# Mutations in a minibinder against a MYND-type domain-containing protein

Target sequence: MGKITDAEEQLKKAVSVRMENGPAYDAAVSVENLGQVHEVKGDLEEARRVRLSHPADIMVCGNYDCPGETFDRSQLLACSGCQSAFYCGRACQVKDWRARHKTFCKKRT

Starting binder sequence: QSEEEYYIIDAARASLLLVLAEALGFSDEEIEEIMKEFQEVVEERRGKSSDDYDKEMRRLHSLVFQ

Co-folded model of the target and the binder:
Amino acid sequence: MGKITDAEEQLKKAVSVRMENGPAYDAAVSVENLGQVHEVKGDLEEARRVRLSHPADIMVCGNYDCPGETFDRSQLLACSGCQSAFYCGRACQVKDWRARHKTFCKKRT
Amino acid sequence: QSEEEYYIIDAARASLLLVLAEALGFSDEEIEEIMKEFQEVVEERRGKSSDDYDKEMRRLHSLVFQ
């Protein structure tokens, strides 16, 4: 139980440090990681909010194995079930669904 | 400073990897092996400059998702 709270706190700190110091790409990676923590918590609305929160509208693909490019929101597909996970293409969406997202996805309420 | 930033980022990634592995149903033994692998990657990066840090972290995530 405390492990999820610890992960959220540490990821928030990582986001803050990278937004202040690092390249925008590195900050977007930490933002995506924080979104994944919210998925683990079952809070898909907060996962969506966090992933869309980068002030420069810079995002990364939700698939762990994606080549490490940046995107803006208009270049990404959202999961139709929850609208809270974002991918650069259907291949990455299918890969992440099989590996991770299917466990956490919740249909829109 | 750069070293403090690395510790913050590494701690955050370790916490994420742990909670993901637990949520995906990995056994305690499997999680221990994953966290050992993570520690090795972190120590290798701290001992030398590397632009491949994100690649190594993606490889660790793939251990969770195999």
């Amino acid at each position: 139980m405390g492990k999820i709270t610890d992960a959220e706190e540490q990821l928030k700190k990582a986001v803050s440090v990278r937004m202040e110091n690092g390249p925008a790409y590195d900050a977007a990676v930490s933002v995506e990681n924080l979104g994944q923590v919210h998925e683990v918590k079952g809070d898909l609305e907060e996962a969506r909010r966090v992933r869309l929160s980068h002030p420069a509208d810079i995002m990364v693909c939700g698939n762990y194995d994606c080549p490490g490019e940046t995107f803006d929101r208009s270049q990404l597909l959202a999961c139709s079930g929850c609208q809270s996970a974002f991918y650069c293409g259907r291949a990455c969406q299918v890969k992440d669904w099989r590996a991770r997202h299917k466990t956490f996805c919740k249909k829109r309420t | 400073q750069s070293e403090e930033e690395y510790y913050i980022i590494d701690a955050a990634r370790a916490s994420l990897l742990l909670v993901l592995a637990e949520a995906l149903g990995f056994s305690d033994e499997e999680i221990e092996e994953i966290m050992k692998e993570f520690q090795e990657v972190v120590e290798e990066r701290r001992g030398k400059s590397s632009d491949d840090y994100d690649k190594e972290m993606r490889r660790l995530h793939s251990l969770v998702f195999q």

The target was a MYND-type domain-containing protein from Agaricomycetidae, possibly just one domain of it. Helix 1 of the 66-residue binder lay along the target's helical stretch from K3 to R18 and also reached target N33, R100, T103 and F104. Binder helix 3 sat near target D26 and against the loop carrying Y64 and D65.

All structures and binding outcomes here came from computation, not experiment. Each mutant was compared with the baseline, meaning the best design up to that point. Mutations always refer to the binder.

## Helix 1 along the target's N-terminal stretch

A11K lengthened an alanine that only grazed target Q10. The mutant was level with the baseline by the score and was not kept. The lysine packed against Q10, and binder D54 gained a salt bridge to target R18, but neither brought a net benefit.

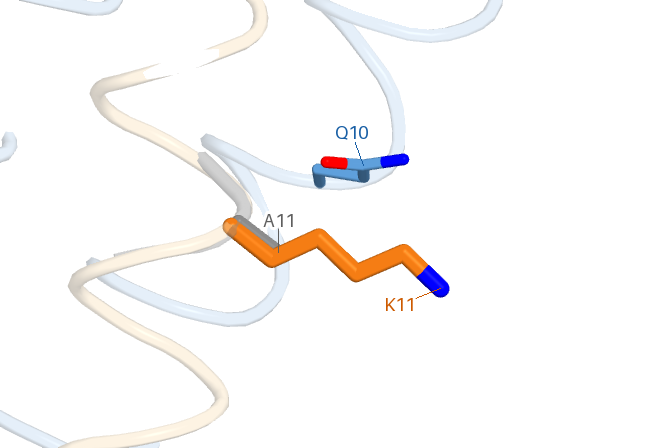
A11K beside target Q10, with the old side chain in gray, the new one in orange and target residues in blue. Dashes in these pictures mark polar contacts in a single prediction; the text follows the consensus of the predictions, so the two can differ.

A12S added a hydroxyl to an alanine resting on target Q10 and L11. The score was essentially unchanged, so the alanine stayed. Serine kept the same contacts, probably because it is small enough to fit much the same space.

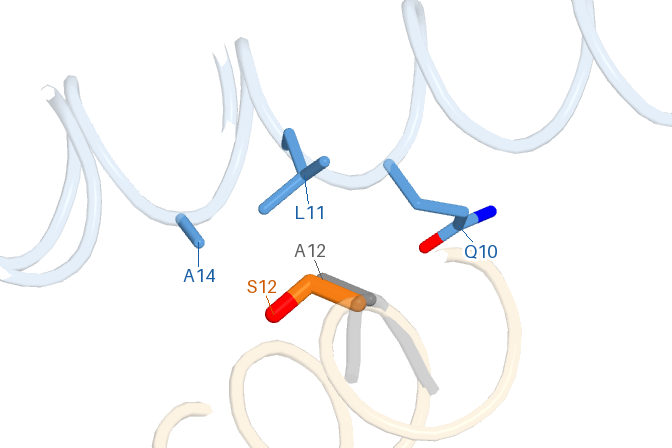
A12S with target Q10, L11 and A14.

A11E placed an acid at the position that brushed target Q10. This mutant also tied with the baseline and was dropped. Glutamate hardly met Q10, and the tolerance of either charge suggested that position 11 lay at the exposed edge of the interface.

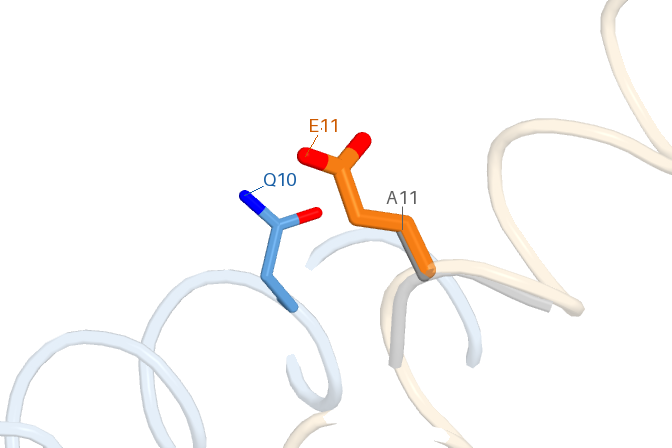
A11E next to target Q10.

E5G removed a side chain that packed on target V17. By the score, the mutant was inferior, and E5 was retained. Glycine made only glancing contact with V17, while binder V19 shifted from target A7 to V40. The lost packing may have been responsible, along with glycine's tendency to loosen a helix.

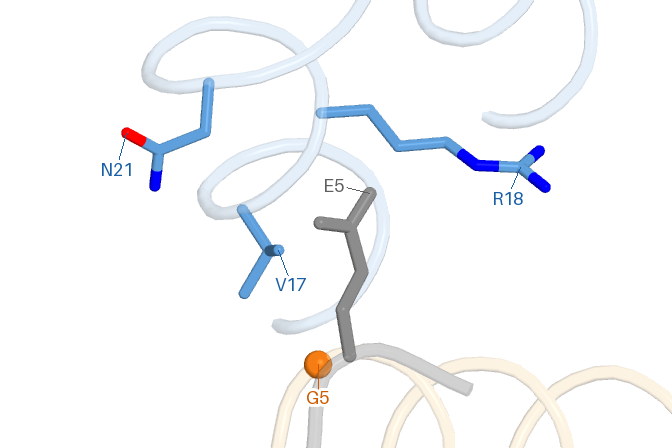
E5G with target V17, R18 and N21.

I9S put a small polar residue in place of an isoleucine lying against target A14 and R18. It scored as inferior to the baseline and was discarded. Serine found no stable partner, and the losses spread along the helix: binder E5 left target V17, binder I8 left target K13, and binder V19 left target A7. The isoleucine's hydrophobic bulk probably helped seat the whole helix.

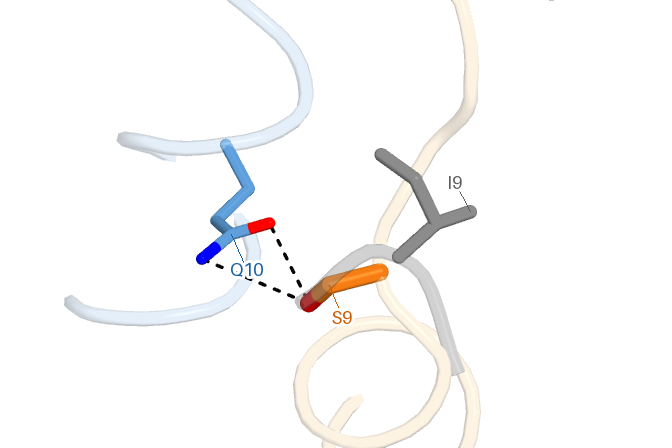
I9S near target Q10, with the old binder superposed on the new pose.

## The target's Y64 loop and K3

R58W, in helix 3, replaced an arginine that packed on target Y64 and D65. The score did not separate the mutant from the baseline, which stood. Tryptophan kept the Y64 contact but not the one with D65, so a large aromatic ring seemed to offer nothing over the arginine.

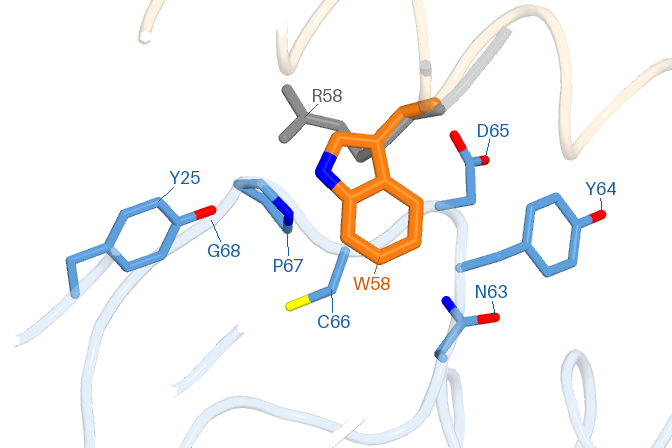
R58W with target Y25 and the segment from N63 to G68.

E22D shortened a helix 1 glutamate that lay against target K3 and formed a salt bridge with it. The result was a tie, and E22 remained. Aspartate scarcely reached K3, while binder D54 picked up a salt bridge to target R18. Either the K3 pairing was worth little, as is common for exposed salt bridges, or the new one offset its loss.

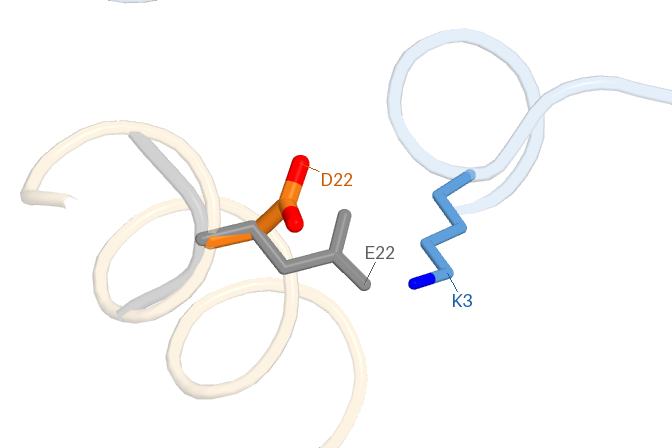
E22D opposite target K3.

H61F exchanged a histidine packed on target Y64 for phenylalanine. The mutant was superior by the score and became the baseline. F61 still packed on Y64, and the contacts around it changed. Binder R58 hydrogen-bonded to the backbone of target N63, binder S62 met target D65, and binder D54 paired with target R18, although binder F65 drew away from target A99 and R100. A less polar ring may have suited the tyrosine better and settled helix 3 against the loop.

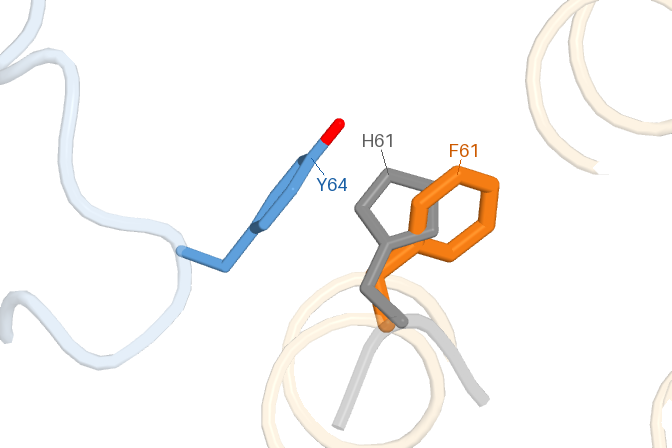
H61F against target Y64.

F65I changed a phenylalanine that now only skimmed target Y64 and A99. The score rated it inferior to the H61F baseline, so it was not adopted. Isoleucine retained just a faint contact with A99. Binder D54 and R58 gained packing on target V29 and V60, respectively, but binder E5 lost the packing and hydrogen bond it had with target N21 in this baseline. The cost may have come from a shift in the overall pose, or from a β-branched residue being less comfortable in a helix.

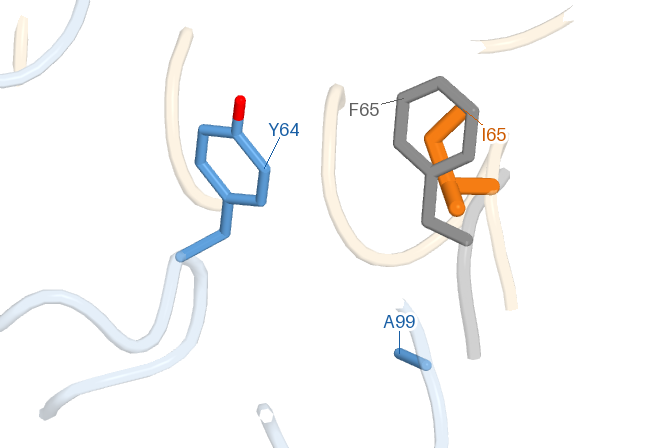
F65I with target Y64 and A99.

## The two ends of helix 1 and the patch around target R100

E5K reversed the charge of a residue that packed on target V17 and N21 and hydrogen-bonded to N21. The mutant scored on a par with the baseline and was set aside. Lysine preserved the V17 contact and the hydrogen bond, and binder D54 gained packing on target V29. Together with E5G, this suggested that having a side chain here mattered more than its charge.

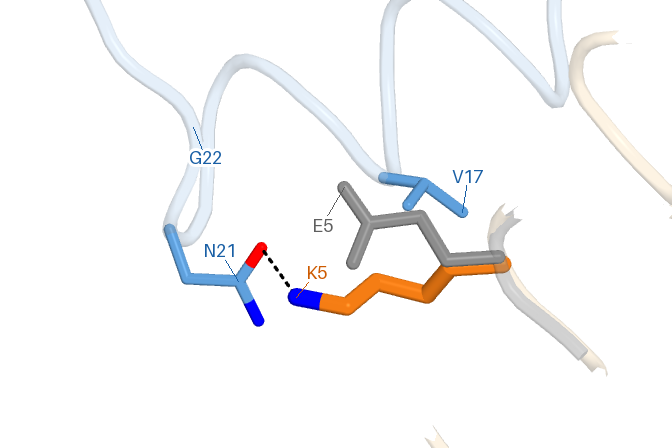
E5K with target V17, N21 and G22.

L20F enlarged a leucine that sat on target R100 and F104. It made no appreciable difference to the score, and leucine was kept. The ring additionally reached target Q36 and V40, binder V19 moved from target A7 to V40, and binder F65 returned to target R100. Meanwhile, binder D54 and R58 lost their bonds to target R18 and the N63 backbone. Gains and losses may have cancelled.

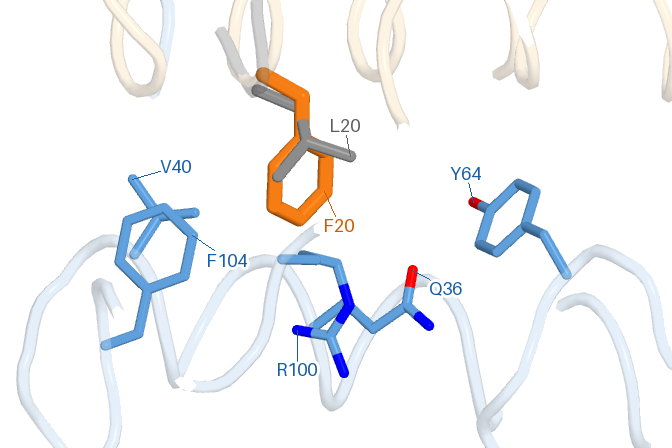
L20F among target Q36, V40, Y64, R100 and F104.

F65Y added a hydroxyl to the ring that lightly touched target Y64 and A99. This mutant was inferior by the score, leaving F65 in place. Tyrosine packed more fully on Y64 and A99 and reached target R100. However, the contacts that had arrived with H61F disappeared: binder D54 with target R18, binder R58 with the target N63 backbone, and binder S62 with target D65. As with isoleucine, the substitution seemed to disturb the fit elsewhere.

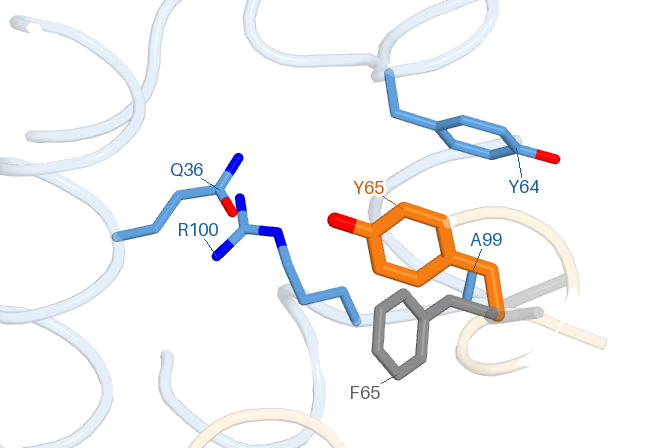
F65Y with target Q36, Y64, A99 and R100.

## Helix 3 at target Y25 and D26

D51T replaced an aspartate that had no persistent contact with the target. By the score it was superior, and the baseline now carried both H61F and D51T. Threonine packed on target Y25 and hydrogen-bonded to target D26, while binder L18 left target K3 and binder R58 left target Y64. The chemistry offered a likely reason: threonine has a methyl group to lay against a ring and a hydroxyl to donate to a carboxylate, which an aspartate would tend to repel.

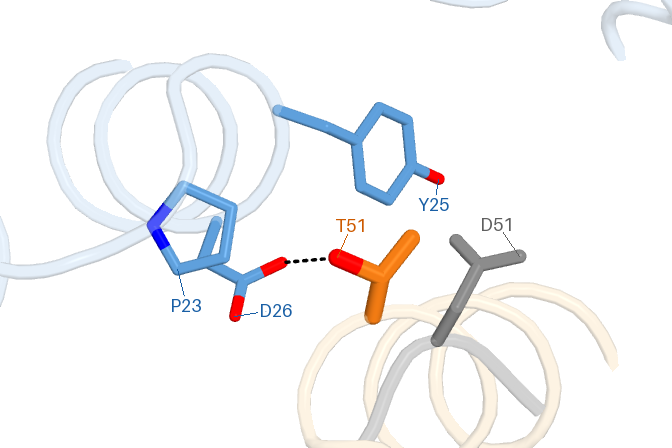
D51T with target P23, Y25 and D26.

D54S altered an aspartate that formed a salt bridge with target R18, packed on target Y25 and lay close to the like charge of target D26. The mutant proved superior by the score and was carried forward with H61F and D51T. Serine stayed on Y25 and hydrogen-bonded to D26. Binder S50 gained a hydrogen bond to target R18 and packing on target P23, although binder L24 lost contact with target R100. Turning a repulsion into a hydrogen bond apparently outweighed the lost salt bridge, perhaps helped by S50 taking over at R18.

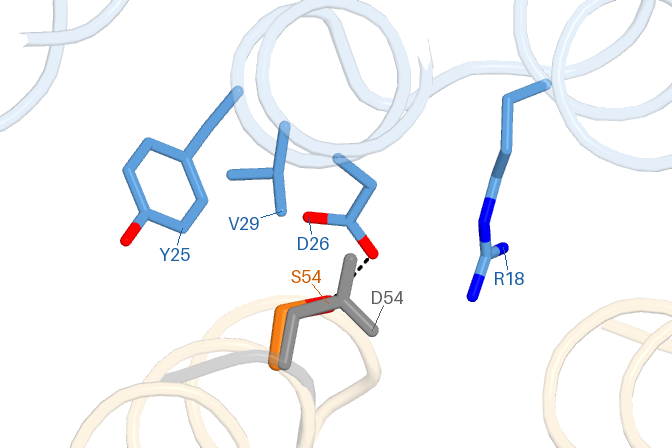
D54S with target R18, Y25, D26 and V29.

## Along helix 1 and on helix 3

I8Y introduced an aromatic ring where isoleucine packed on target K13 and V17. The score placed it as inferior to the baseline, and I8 stayed. Tyrosine held only K13. Binder I9 also lost target A14, binder Q1 lost its hydrogen bond to the backbone of target G22, and binder S50 lost target P23. The longer ring probably could not fit against V17 as the compact isoleucine had, and so displaced its neighbors.

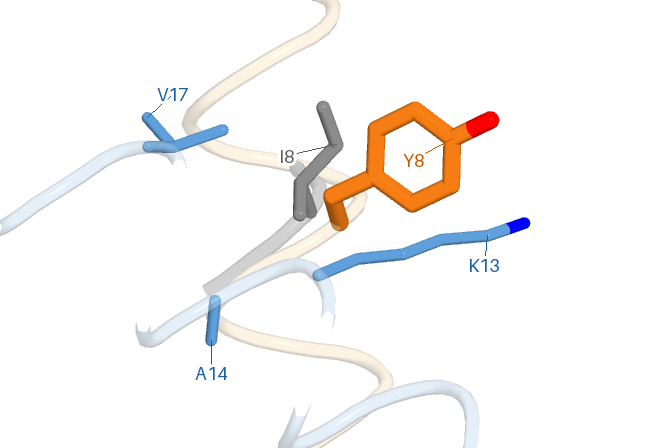
I8Y with target K13, A14 and V17.

A11E was tried on the current baseline, where the alanine still made only marginal contact with target Q10. Once more the score was about even, and the mutation was not kept. Glutamate stayed at the fringe of Q10, consistent with an exposed position.

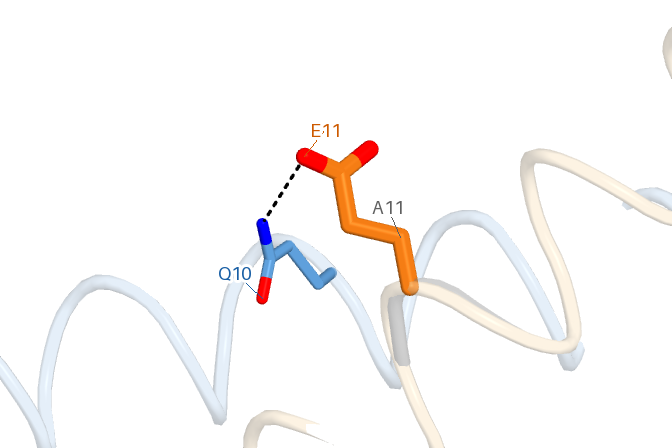
A11E beside target Q10.

E5D shortened the glutamate that packed on target V17 and N21 and hydrogen-bonded to N21. The mutant was comparable to the baseline by the score, so E5 remained. Aspartate kept the V17 packing and the hydrogen bond, though binder I9 lost target A14. As with lysine, preserving those interactions appeared to be enough.

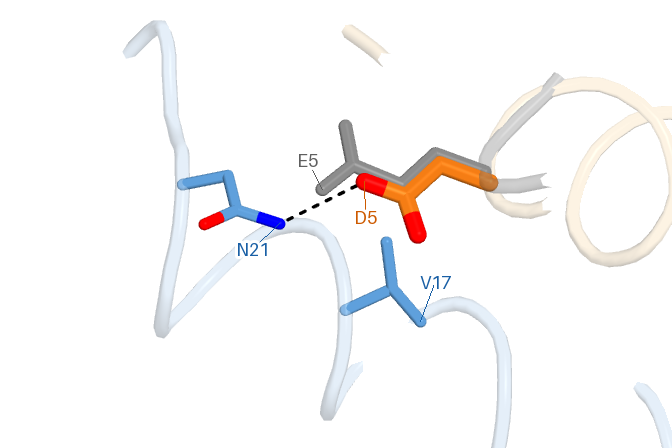
E5D with target V17 and N21.

L20F was also repeated, with the leucine still resting on target R100 and F104. This time the mutant was far inferior by the score, and it was rejected. The ring again added target Q36 and V40, and binder F65 again reached target R100, so the contacts did not explain the drop. The baseline had since acquired D51T and D54S, and a pose anchored at target D26 may have been less able to accommodate the bulk.

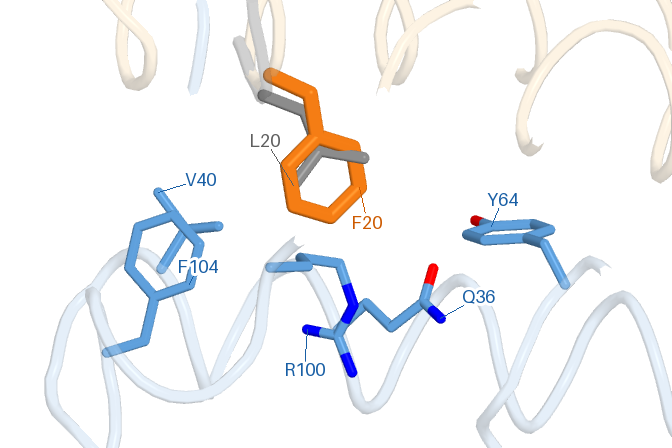
L20F with target Q36, V40, Y64, R100 and F104.

E56K reversed the charge of a helix 3 residue with no lasting target contact. The score stayed much the same, and the baseline was retained. The lysine did not engage the target either. Binder R59 gained a salt bridge to target D65, without evident benefit.

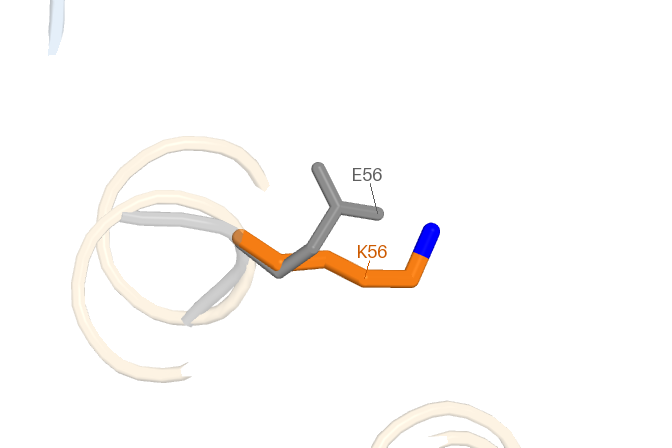
E56K, with no target residue near enough to be drawn.

## The best design

The best design combined H61F, D51T and D54S. It was far superior to the starting binder by the score, and its interface was predicted with confidence.

Its sequence: QSEEEYYIIDAARASLLLVLAEALGFSDEEIEEIMKEFQEVVEERRGKSSTDYSKEMRRLFSLVFQ

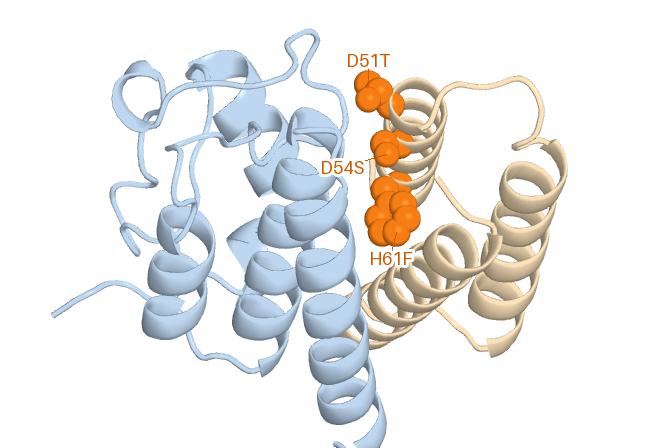
The whole final complex, with the target in pale blue, the binder in pale orange and the side chains that differ from the start as orange spheres.

## What the target wants from a binder

On helix 3, the predictions favored small, neutral hydroxyl residues facing target Y25 and D26, with threonine at binder position 51 and serine at 54 preferred over aspartates. Against target Y64, they favored phenylalanine over histidine at 61. Phenylalanine was also preferred to isoleucine or tyrosine at 65, despite its modest contact. In the final model, binder K55 formed a salt bridge with target E69, and binder R58 hydrogen-bonded to target Y25 and the C61 and N63 backbone, though these interactions were not tested in that design.

On helix 1, the predictions favored branched hydrophobic residues: I8 and I9 against target K13, A14, V17 and R18, and L20 against target R100 and F104. Position 5 accepted glutamate, aspartate or lysine, each able to meet target V17 and hydrogen-bond to N21. Binder positions 11 and 56 tolerated either charge, and conservative changes at 12 and 22 were neutral.

For predicted binding, the things to avoid were acids facing target D26, glycine at 5, serine at 9, and aromatic bulk at 8 or, once helix 3 carried T51 and S54, at 20. Extra contacts at a mutated residue were no guarantee of a gain, so each mutation had to be judged across the whole interface and in the design that would carry it.